# Antibody Fv mutations against a Bacteroides Lacal_2735 family protein

The binder covered a helical surface on a Lacal_2735 family protein from Bacteroides. This surface was rich in glutamate and lysine, with small polar residues, aliphatic side chains and a tyrosine among them.

Target sequence: MKKITEMYKELLKKRLERKKQELSAVEESINMGGVAAVEKKKYIELKAVINELESIIDMAETMFEKDE

Starting Fv: VH: QVQLVQSGAEVKKPGSSVKVSCKASGGTSRNYPVGWVRQAPGQGLEWVGSVRPLFGKANYARKFQGRVTITADKSSNIAYMELTSLRFEDTAVYYCARRSNYYGFLSSSGSYYGMGVWGQGTTVTVSS VL: QSALTQPPSASGSPGQSVTISCTGTYNGGVVIQDVSWYQQHAGKVPKLMIFEVSERPSGVPDRFSGSKSGNTASLTVSGLQAEDEADYYCSSYSYSKDIAVFGGGTKLTVL

Computed backbone of the complex, before any changes:
């Protein structure tokens, strides 16, 4: 039986992995010579989202483990 | 600030294995990747691989695929790098590194993505 | 044989400017996206000098500057001082894969 806090952390980690997959596709496009402004903007946006998800996950791991 | 403290020097024979540890202290972020970089005497820096402590998934440079295992212990803030089938050319200083502190949501002014925190290095000598 | 190419050496006199290049390989190789530069004095651990192409960590003097044009990144050291004599490495990092690639390094000599 999983607690809601464990399910929430798992959902955050899945969302992070999905965003990293999206970033990987953008990285490949840029590496193959894609220089359109849209691709560069996507790169910046995805990097920012990944960074914030990492921060949120780190806070959640700290908060919920202490409440256990 | 986060500090990375590595295990001591190792002398190994060809064909054996080595496992280097890297303990993070002084910080609270447990999800930043811990990277491993080596430097042979008189040579440049070479990426070995990384692991995210909370996810346990490692990524390896192609050169080391099949010979390296990088792991992390979530509860102790220790990452490990194990290199097997050691050769004379594996003689090097092995560093762990990670990016600097993150200052939270919407803050970009104190957050940066280069490897700003480095362990002191662990000398591994492969000798008969 | 790094996927990021740096000149093996560079030199300058005190007060001058020196630029170190770092060029990546496109076809199936590493492209310069988020470039970092590291300084390493003999016997010391590397120190991060530049990240995200042109940003300086706190405590790094503004005479260290970075730029990128195409698939070539540059580190410029202006107002060269004796303490700048060190090895300099460029690096490209993949945030999706959490891996890096380093250049072969440039030994900067202050004349």
């Amino acid at each position: 039986m999983k607690k809601i806090t464990e399910m929430y952390k798992e959902l955050l980690k899945k969302r992070l992995e999905r965003k990293k997959q999206e970033l990987s596709a953008v990285e490949e496009s840029i590496n193959m010579g894609g220089v359109a402004a849209v691709e560069k903007k996507k790169y910046i946006e995805l990097k920012a989202v990944i960074n914030e998800l990492e921060s949120i996950i780190d806070m959640a791991e700290t908060m919920f483990e202490k409440d256990e | 600030q986060v500090q990375l403290v590595q295990s001591g020097a190792e002398v190994k024979k060809p064909g054996s294995s080595v496992k280097v540890s890297c303990k993070a202290s002084g910080g609270t972020s447990r999800n930043y990747p811990v990277g491993w970089v080596r430097q042979a005497p008189g040579q440049g820096l070479e990426w070995v691989g990384s692991v995210r402590p909370l996810f346990g998934k490692a990524n390896y440079a192609r050169k080391f695929q099949g010979r390296v295992t990088i792991t992390a212990d979530k509860s102790s803030n220790i990452a490990y790098m194990e290199l097997t089938s050691l050769r004379f050319e594996d003689t090097a200083v092995y560093y762990c590194a990670r990016r600097s502190n993150y200052y939270g949501f919407l803050s970009s002014s104190g957050s940066y993505y280069g490897m700003g925190v480095w362990g002191q290095g662990t000398t591994v000598t492969v000798s008969s | 044989q790094s996927a990021l190419t740096q000149p093996p050496s560079a030199s300058g006199s005190p007060g001058q400017s020196v630029t170190i290049s770092c060029t990546g390989t496109y076809n199936g190789g590493v492209v310069i996206q988020d470039v970092s530069w590291y300084q390493q004095h003999a016997g010391k651990v590397p120190k991060l000098m530049i990240f995200e192409v042109s940003e300086r960590p706190s405590g790094v003097p503004d005479r260290f500057s970075g730029s990128k044009s195409g698939n070539t990144a540059s580190l410029t050291v202006s107002g060269l001082q004796a303490e700048d004599e060190a090895d300099y490495y460029c690096s490209s990092y993949s945030y999706s894969k959490d891996i890096a690639v380093f250049g072969g390094g440039t030994k900067l000599t202050v004349l």

All structures and binding outcomes here were predictions, with no laboratory measurement behind them. Binder residues carry H: for the heavy chain or L: for the light chain, and target residues have no prefix. Numbering is sequential along each chain rather than by an antibody scheme. Each round compared one mutation with the template, meaning the best design up to that point.

## Round 1: L:Asp34→Phe

With L:Asp34→Phe in CDR-L1, the modelled interface deteriorated. The aspartate had rested against Tyr43, hydrogen-bonded to it and formed a salt bridge with Lys47. The mutant could not be placed reliably on the target, so its contacts were unknown. Phenylalanine can supply neither polar interaction, which probably contributed to the loss.

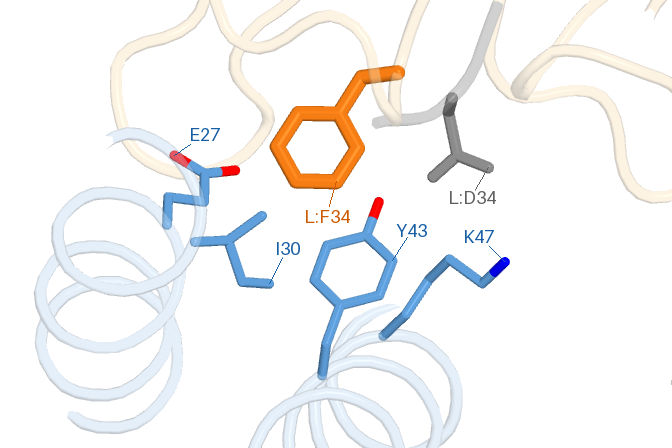
L:Asp34→Phe is shown with the old side chain in gray, the new one in orange, and target residues Glu27, Ile30, Tyr43 and Lys47 in blue. Only one of the repeated predictions is pictured each time, with dashes for its possible hydrogen bonds; a bond that most other predictions lack is treated as absent in the text.

## Round 2: H:Tyr102→Trp

H:Tyr102→Trp in CDR-H3 left the modelled interface about the same. The tyrosine had lain against Ser55, whereas the larger tryptophan found no lasting partner. Elsewhere, hydrogen bonds appeared between H:Asn31 and the Glu54 backbone, and between the L:Gly29 backbone and Asn31. These may have offset the lost packing, but the template stayed as it was.

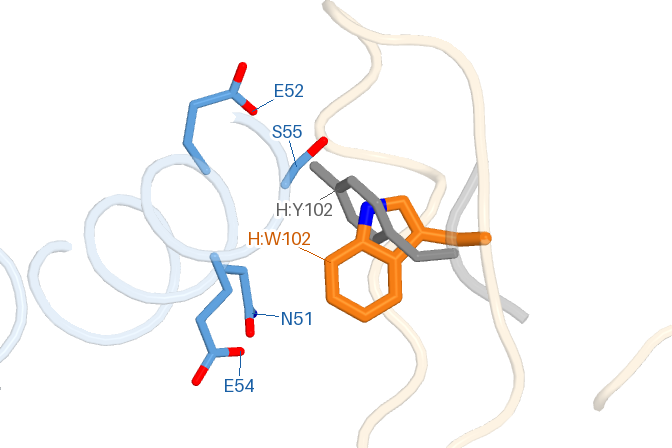
H:Tyr102→Trp is shown with target residues Asn51, Glu52, Glu54 and Ser55.

## Round 3: L:Ser96→Thr

The modelled interface deteriorated after L:Ser96→Thr in CDR-L3. Serine had fitted against Leu23 and Ser24 while hydrogen-bonding to Glu27, and the threonine variant had no dependable binding pose. Threonine retains a hydroxyl but adds a methyl branch near the backbone, so crowding against the helix was a plausible cause.

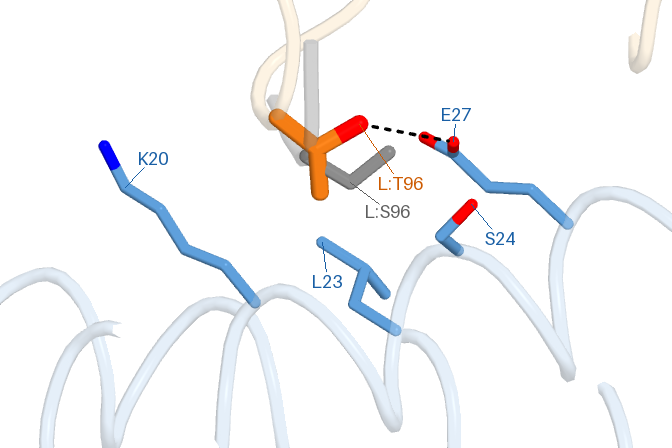
L:Ser96→Thr is shown with target residues Lys20, Leu23, Ser24 and Glu27.

## Round 4: H:Phe55→Leu

H:Phe55→Leu in CDR-H2 made no clear difference to the modelled interface. The ring had covered Lys13, Leu16 and Ile57, while the smaller leucine only grazed Glu17. The contacts did not explain why losing that packing cost so little. The template kept phenylalanine.

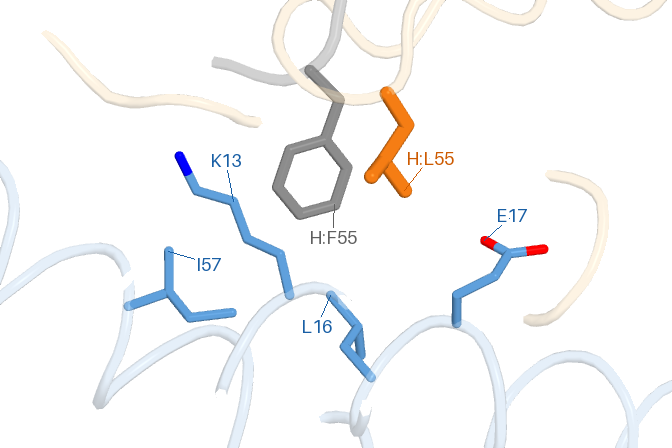
H:Phe55→Leu is shown with target residues Lys13, Leu16, Glu17 and Ile57.

## Round 5: H:Leu106→Phe

After H:Leu106→Phe in CDR-H3, the modelled interface held roughly level. Leucine had hydrogen-bonded to Glu52 through its backbone, and phenylalanine made no consistent contact. Neither side chain was seen packing against the target, so a larger hydrophobic group presumably had little to offer. It was not retained.

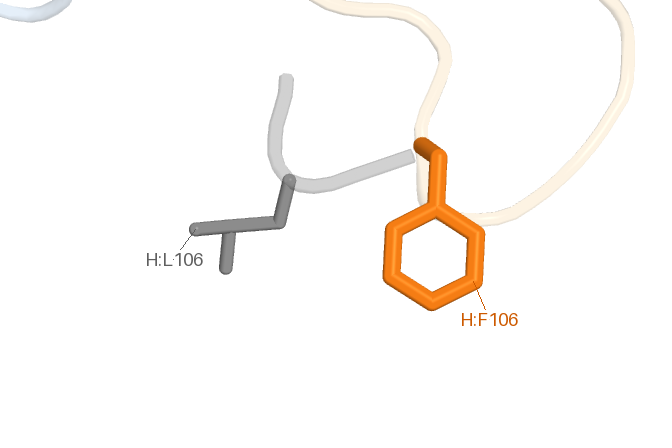
H:Leu106→Phe is shown with the old binder laid onto the new pose and no target residue near enough to draw.

## Round 6: L:Tyr95→Leu

With L:Tyr95→Leu in CDR-L3, the modelled interface improved. Leucine preserved the tyrosine's backbone hydrogen bond to Lys20 and its packing against Lys47, and it also reached Leu23 and Ile50. A compact, branched hydrocarbon probably fitted this aliphatic patch better than a long, flat ring with a polar tip. This design became the template.

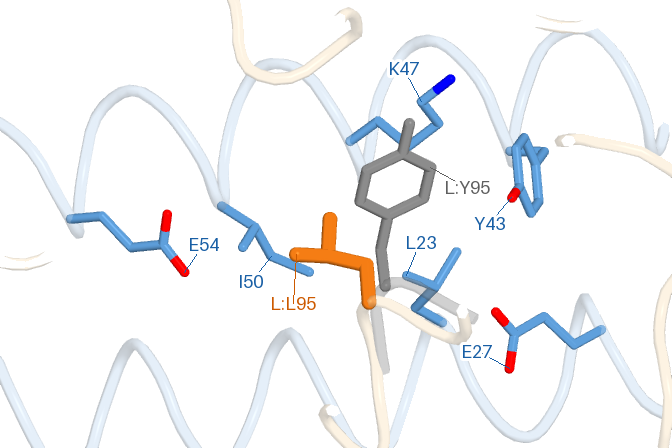
L:Tyr95→Leu is shown with target residues Leu23, Glu27, Tyr43, Lys47, Ile50 and Glu54.

## Round 7: L:Asp34→Phe

When L:Asp34→Phe was repeated on the template carrying L:Leu95, the modelled interface deteriorated sharply. Here the aspartate had hydrogen-bonded to Tyr43 and lain against Lys47 in a salt bridge. Again, no trustworthy pose emerged with phenylalanine. The added packing in CDR-L3 apparently could not make up for losing this polar anchor.

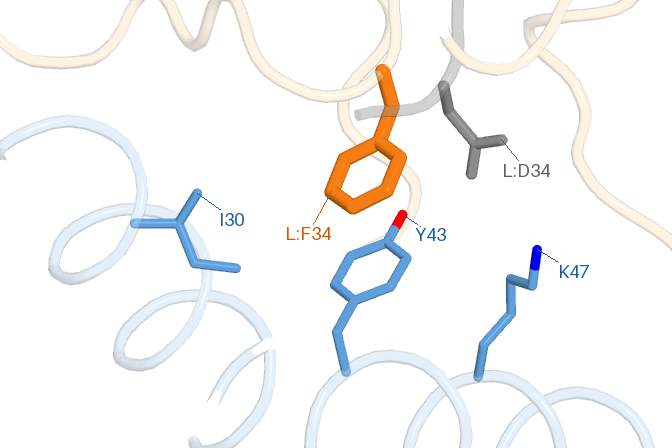
L:Asp34→Phe is shown with target residues Ile30, Tyr43 and Lys47.

## Round 8: L:Ile32→Leu

The modelled interface was essentially unchanged by L:Ile32→Leu in CDR-L1. Neither residue stayed in contact with the target, so moving the branch point of the side chain probably altered little at the binding surface. Isoleucine remained in the template.

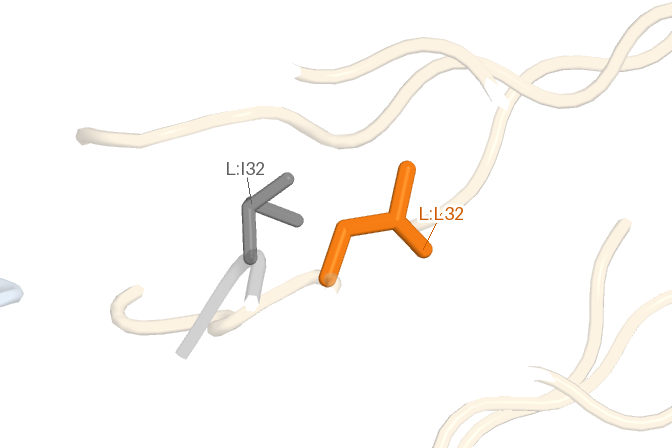
L:Ile32→Leu is shown with no target residue close enough to draw.

## Round 9: H:Ser108→His

H:Ser108→His in CDR-H3 left the modelled interface much as it had been. Serine had only brushed Asn51, Glu52 and Ser55. The larger histidine settled against Glu52, but L:Gln33 lost its packing with Ile30. The gain and loss may have cancelled, and the mutation was not carried forward.

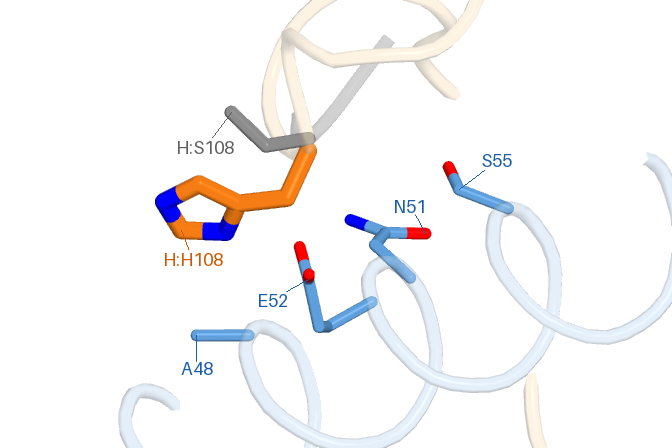
H:Ser108→His is shown with target residues Ala48, Asn51, Glu52 and Ser55.

## Round 10: L:Ser94→Ala

L:Ser94→Ala in CDR-L3 caused the modelled interface to deteriorate. Serine had made a glancing contact with Glu27, whereas alanine had no steady partner, and L:Gln33 no longer rested on Ile30. So faint a contact explained the result only in part. The hydroxyl may have helped to position the loop or suited the nearby carboxylate.

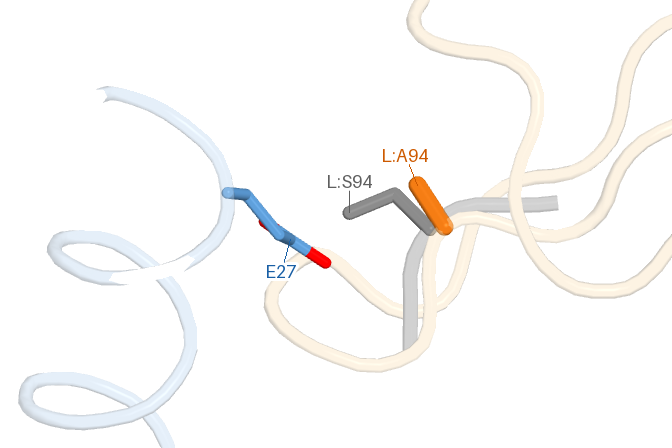
L:Ser94→Ala is shown with target residue Glu27.

## Round 11: L:Ser96→Ile

L:Ser96→Ile in CDR-L3 brought a large deterioration in the modelled interface. The template's serine still sat against Leu23 and Ser24 and hydrogen-bonded to Glu27, but the mutant could not be positioned with confidence. Isoleucine branches like threonine, is larger and has no hydroxyl. Although tested on different templates, both replacements suggested that there was little room here.

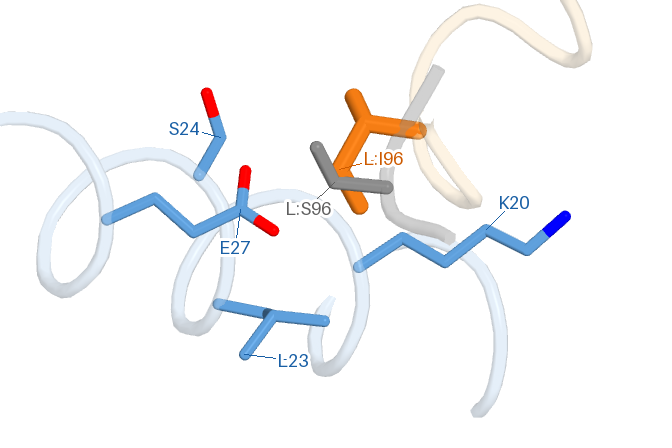
L:Ser96→Ile is shown with target residues Lys20, Leu23, Ser24 and Glu27.

## Round 12: L:Asp34→Trp

The modelled interface deteriorated severely with L:Asp34→Trp in CDR-L1. The mutation removed the carboxylate that had engaged Tyr43 and Lys47, and the resulting pose was too uncertain to interpret. Like phenylalanine, tryptophan is bulky and uncharged. These rounds could not separate the cost of added size from that of lost polar bonds.

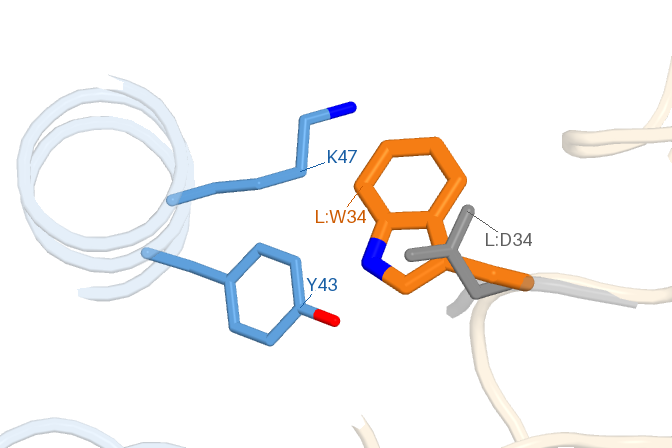
L:Asp34→Trp is shown with target residues Tyr43 and Lys47.

## Round 13: L:Asp98→Gln

Following L:Asp98→Gln in CDR-L3, the modelled interface deteriorated. The aspartate's salt bridge with Lys20 gave way to a hydrogen bond and packing against the same lysine. Elsewhere, H:Arg99 lost its salt bridge to Glu54, and H:Tyr113 its packing with Lys47. H:Arg52 gained packing against Glu54 and no longer sat near the like charge of Lys20, but the lost charge pairs probably outweighed those benefits.

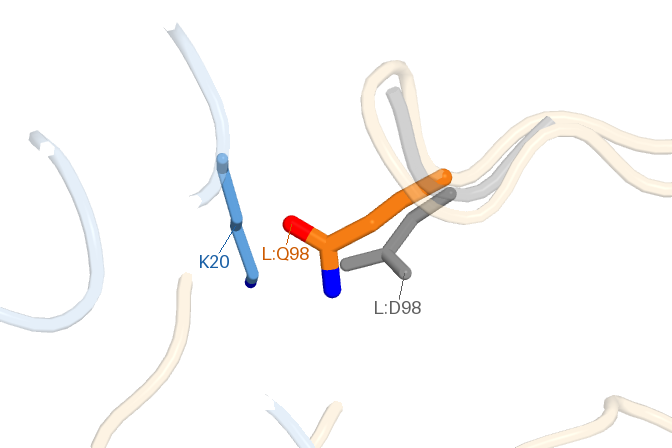
L:Asp98→Gln is shown with target residue Lys20.

## Round 14: L:Leu95→Arg

L:Leu95→Arg in CDR-L3 made the modelled interface deteriorate. Arginine still lay against Lys47 and added a hydrogen bond to Asn51, but it gave up leucine's contacts with Leu23 and Ile50 and the backbone bond to Lys20. Leaving the hydrophobic patch while placing a positive charge beside Lys47 was the likely problem.

The changes also spread. H:Tyr113, L:Tyr26 and L:Gln33 lost packing with Lys47, Asn31 and Ile30 respectively. H:Arg30 gained a salt bridge to Glu61 and H:Leu54 reached Lys13, but the template kept L:Leu95.

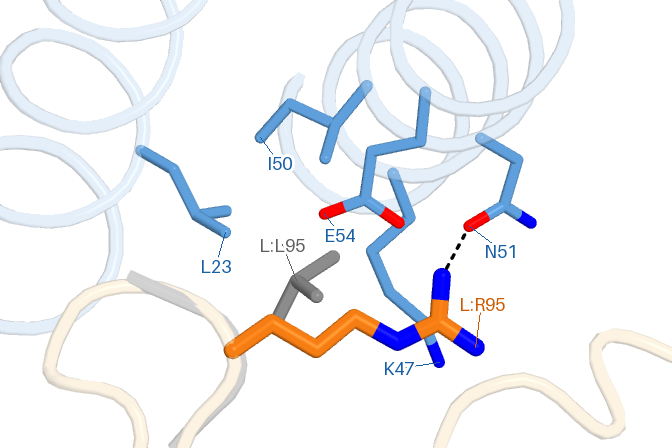
L:Leu95→Arg is shown with target residues Leu23, Lys47, Ile50, Asn51 and Glu54.

## Round 15: L:Ser96→Gly

With L:Ser96→Gly in CDR-L3, the modelled interface improved greatly. Serine's packing against Leu23 and Ser24 disappeared, and the hydrogen bond to Glu27 now came from the glycine backbone. Elsewhere, H:Asn31 bonded to the Glu54 backbone, the L:Gly29 backbone bonded to Asn31, and H:Leu54 met Lys13.

The same distant hydrogen bonds had appeared in round 2 without a net benefit, so they were unlikely to be the whole explanation. Glycine's small size and flexibility probably let the loop sit more comfortably against the helix, which agreed with the threonine and isoleucine results. The mutation was kept.

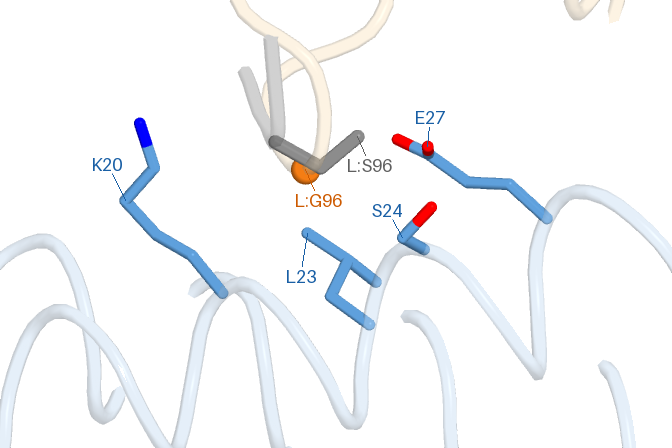
L:Ser96→Gly is shown with target residues Lys20, Leu23, Ser24 and Glu27.

## The design with L:Tyr95→Leu and L:Ser96→Gly

The best design overall carried L:Tyr95→Leu and L:Ser96→Gly. Its modelled interface was greatly improved over the start, although it was predicted with only moderate confidence.

Final Fv: VH: QVQLVQSGAEVKKPGSSVKVSCKASGGTSRNYPVGWVRQAPGQGLEWVGSVRPLFGKANYARKFQGRVTITADKSSNIAYMELTSLRFEDTAVYYCARRSNYYGFLSSSGSYYGMGVWGQGTTVTVSS VL: QSALTQPPSASGSPGQSVTISCTGTYNGGVVIQDVSWYQQHAGKVPKLMIFEVSERPSGVPDRFSGSKSGNTASLTVSGLQAEDEADYYCSSYSLGKDIAVFGGGTKLTVL

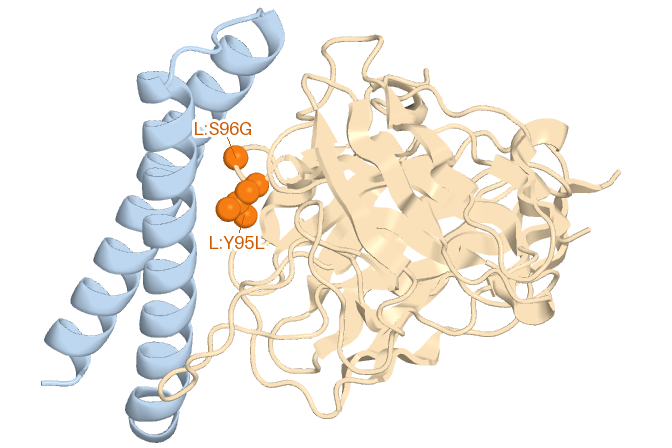
The whole final complex is shown with the target in pale blue, the binder in pale orange and the side chains that differ from the start as orange spheres.

## What the predictions favored on this target

In CDR-L3, the predictions favored an aliphatic side chain, L:Leu95, against Leu23, Lys47 and Ile50, followed by no side chain at all in L:Gly96. Both backbones hydrogen-bonded to Glu27 in the final model, where L:Ser94 and L:Lys97 engaged the same glutamate. Small acidic residues were preferred at L:Asp34, bonded to Tyr43, and at L:Asp98, paired with Lys20.

Further salt bridges joined L:Glu52 to Lys47, H:Arg52 and H:Arg99 to Glu54, and H:Arg30 to Glu65, though these positions were never mutated. H:Phe55 supplied packing around Lys13 and Leu16 but tolerated leucine, and larger residues at H:102, H:106 and H:108 brought no gain.

The predictions argued against aromatic bulk at L:34, branched side chains at L:96, a positive charge at L:95, and removal of the hydroxyl at L:94 or the negative charge at L:98. Overall, they favored a close-fitting CDR-L3, with a compact hydrophobic contact surrounded by matched polar and charged partners.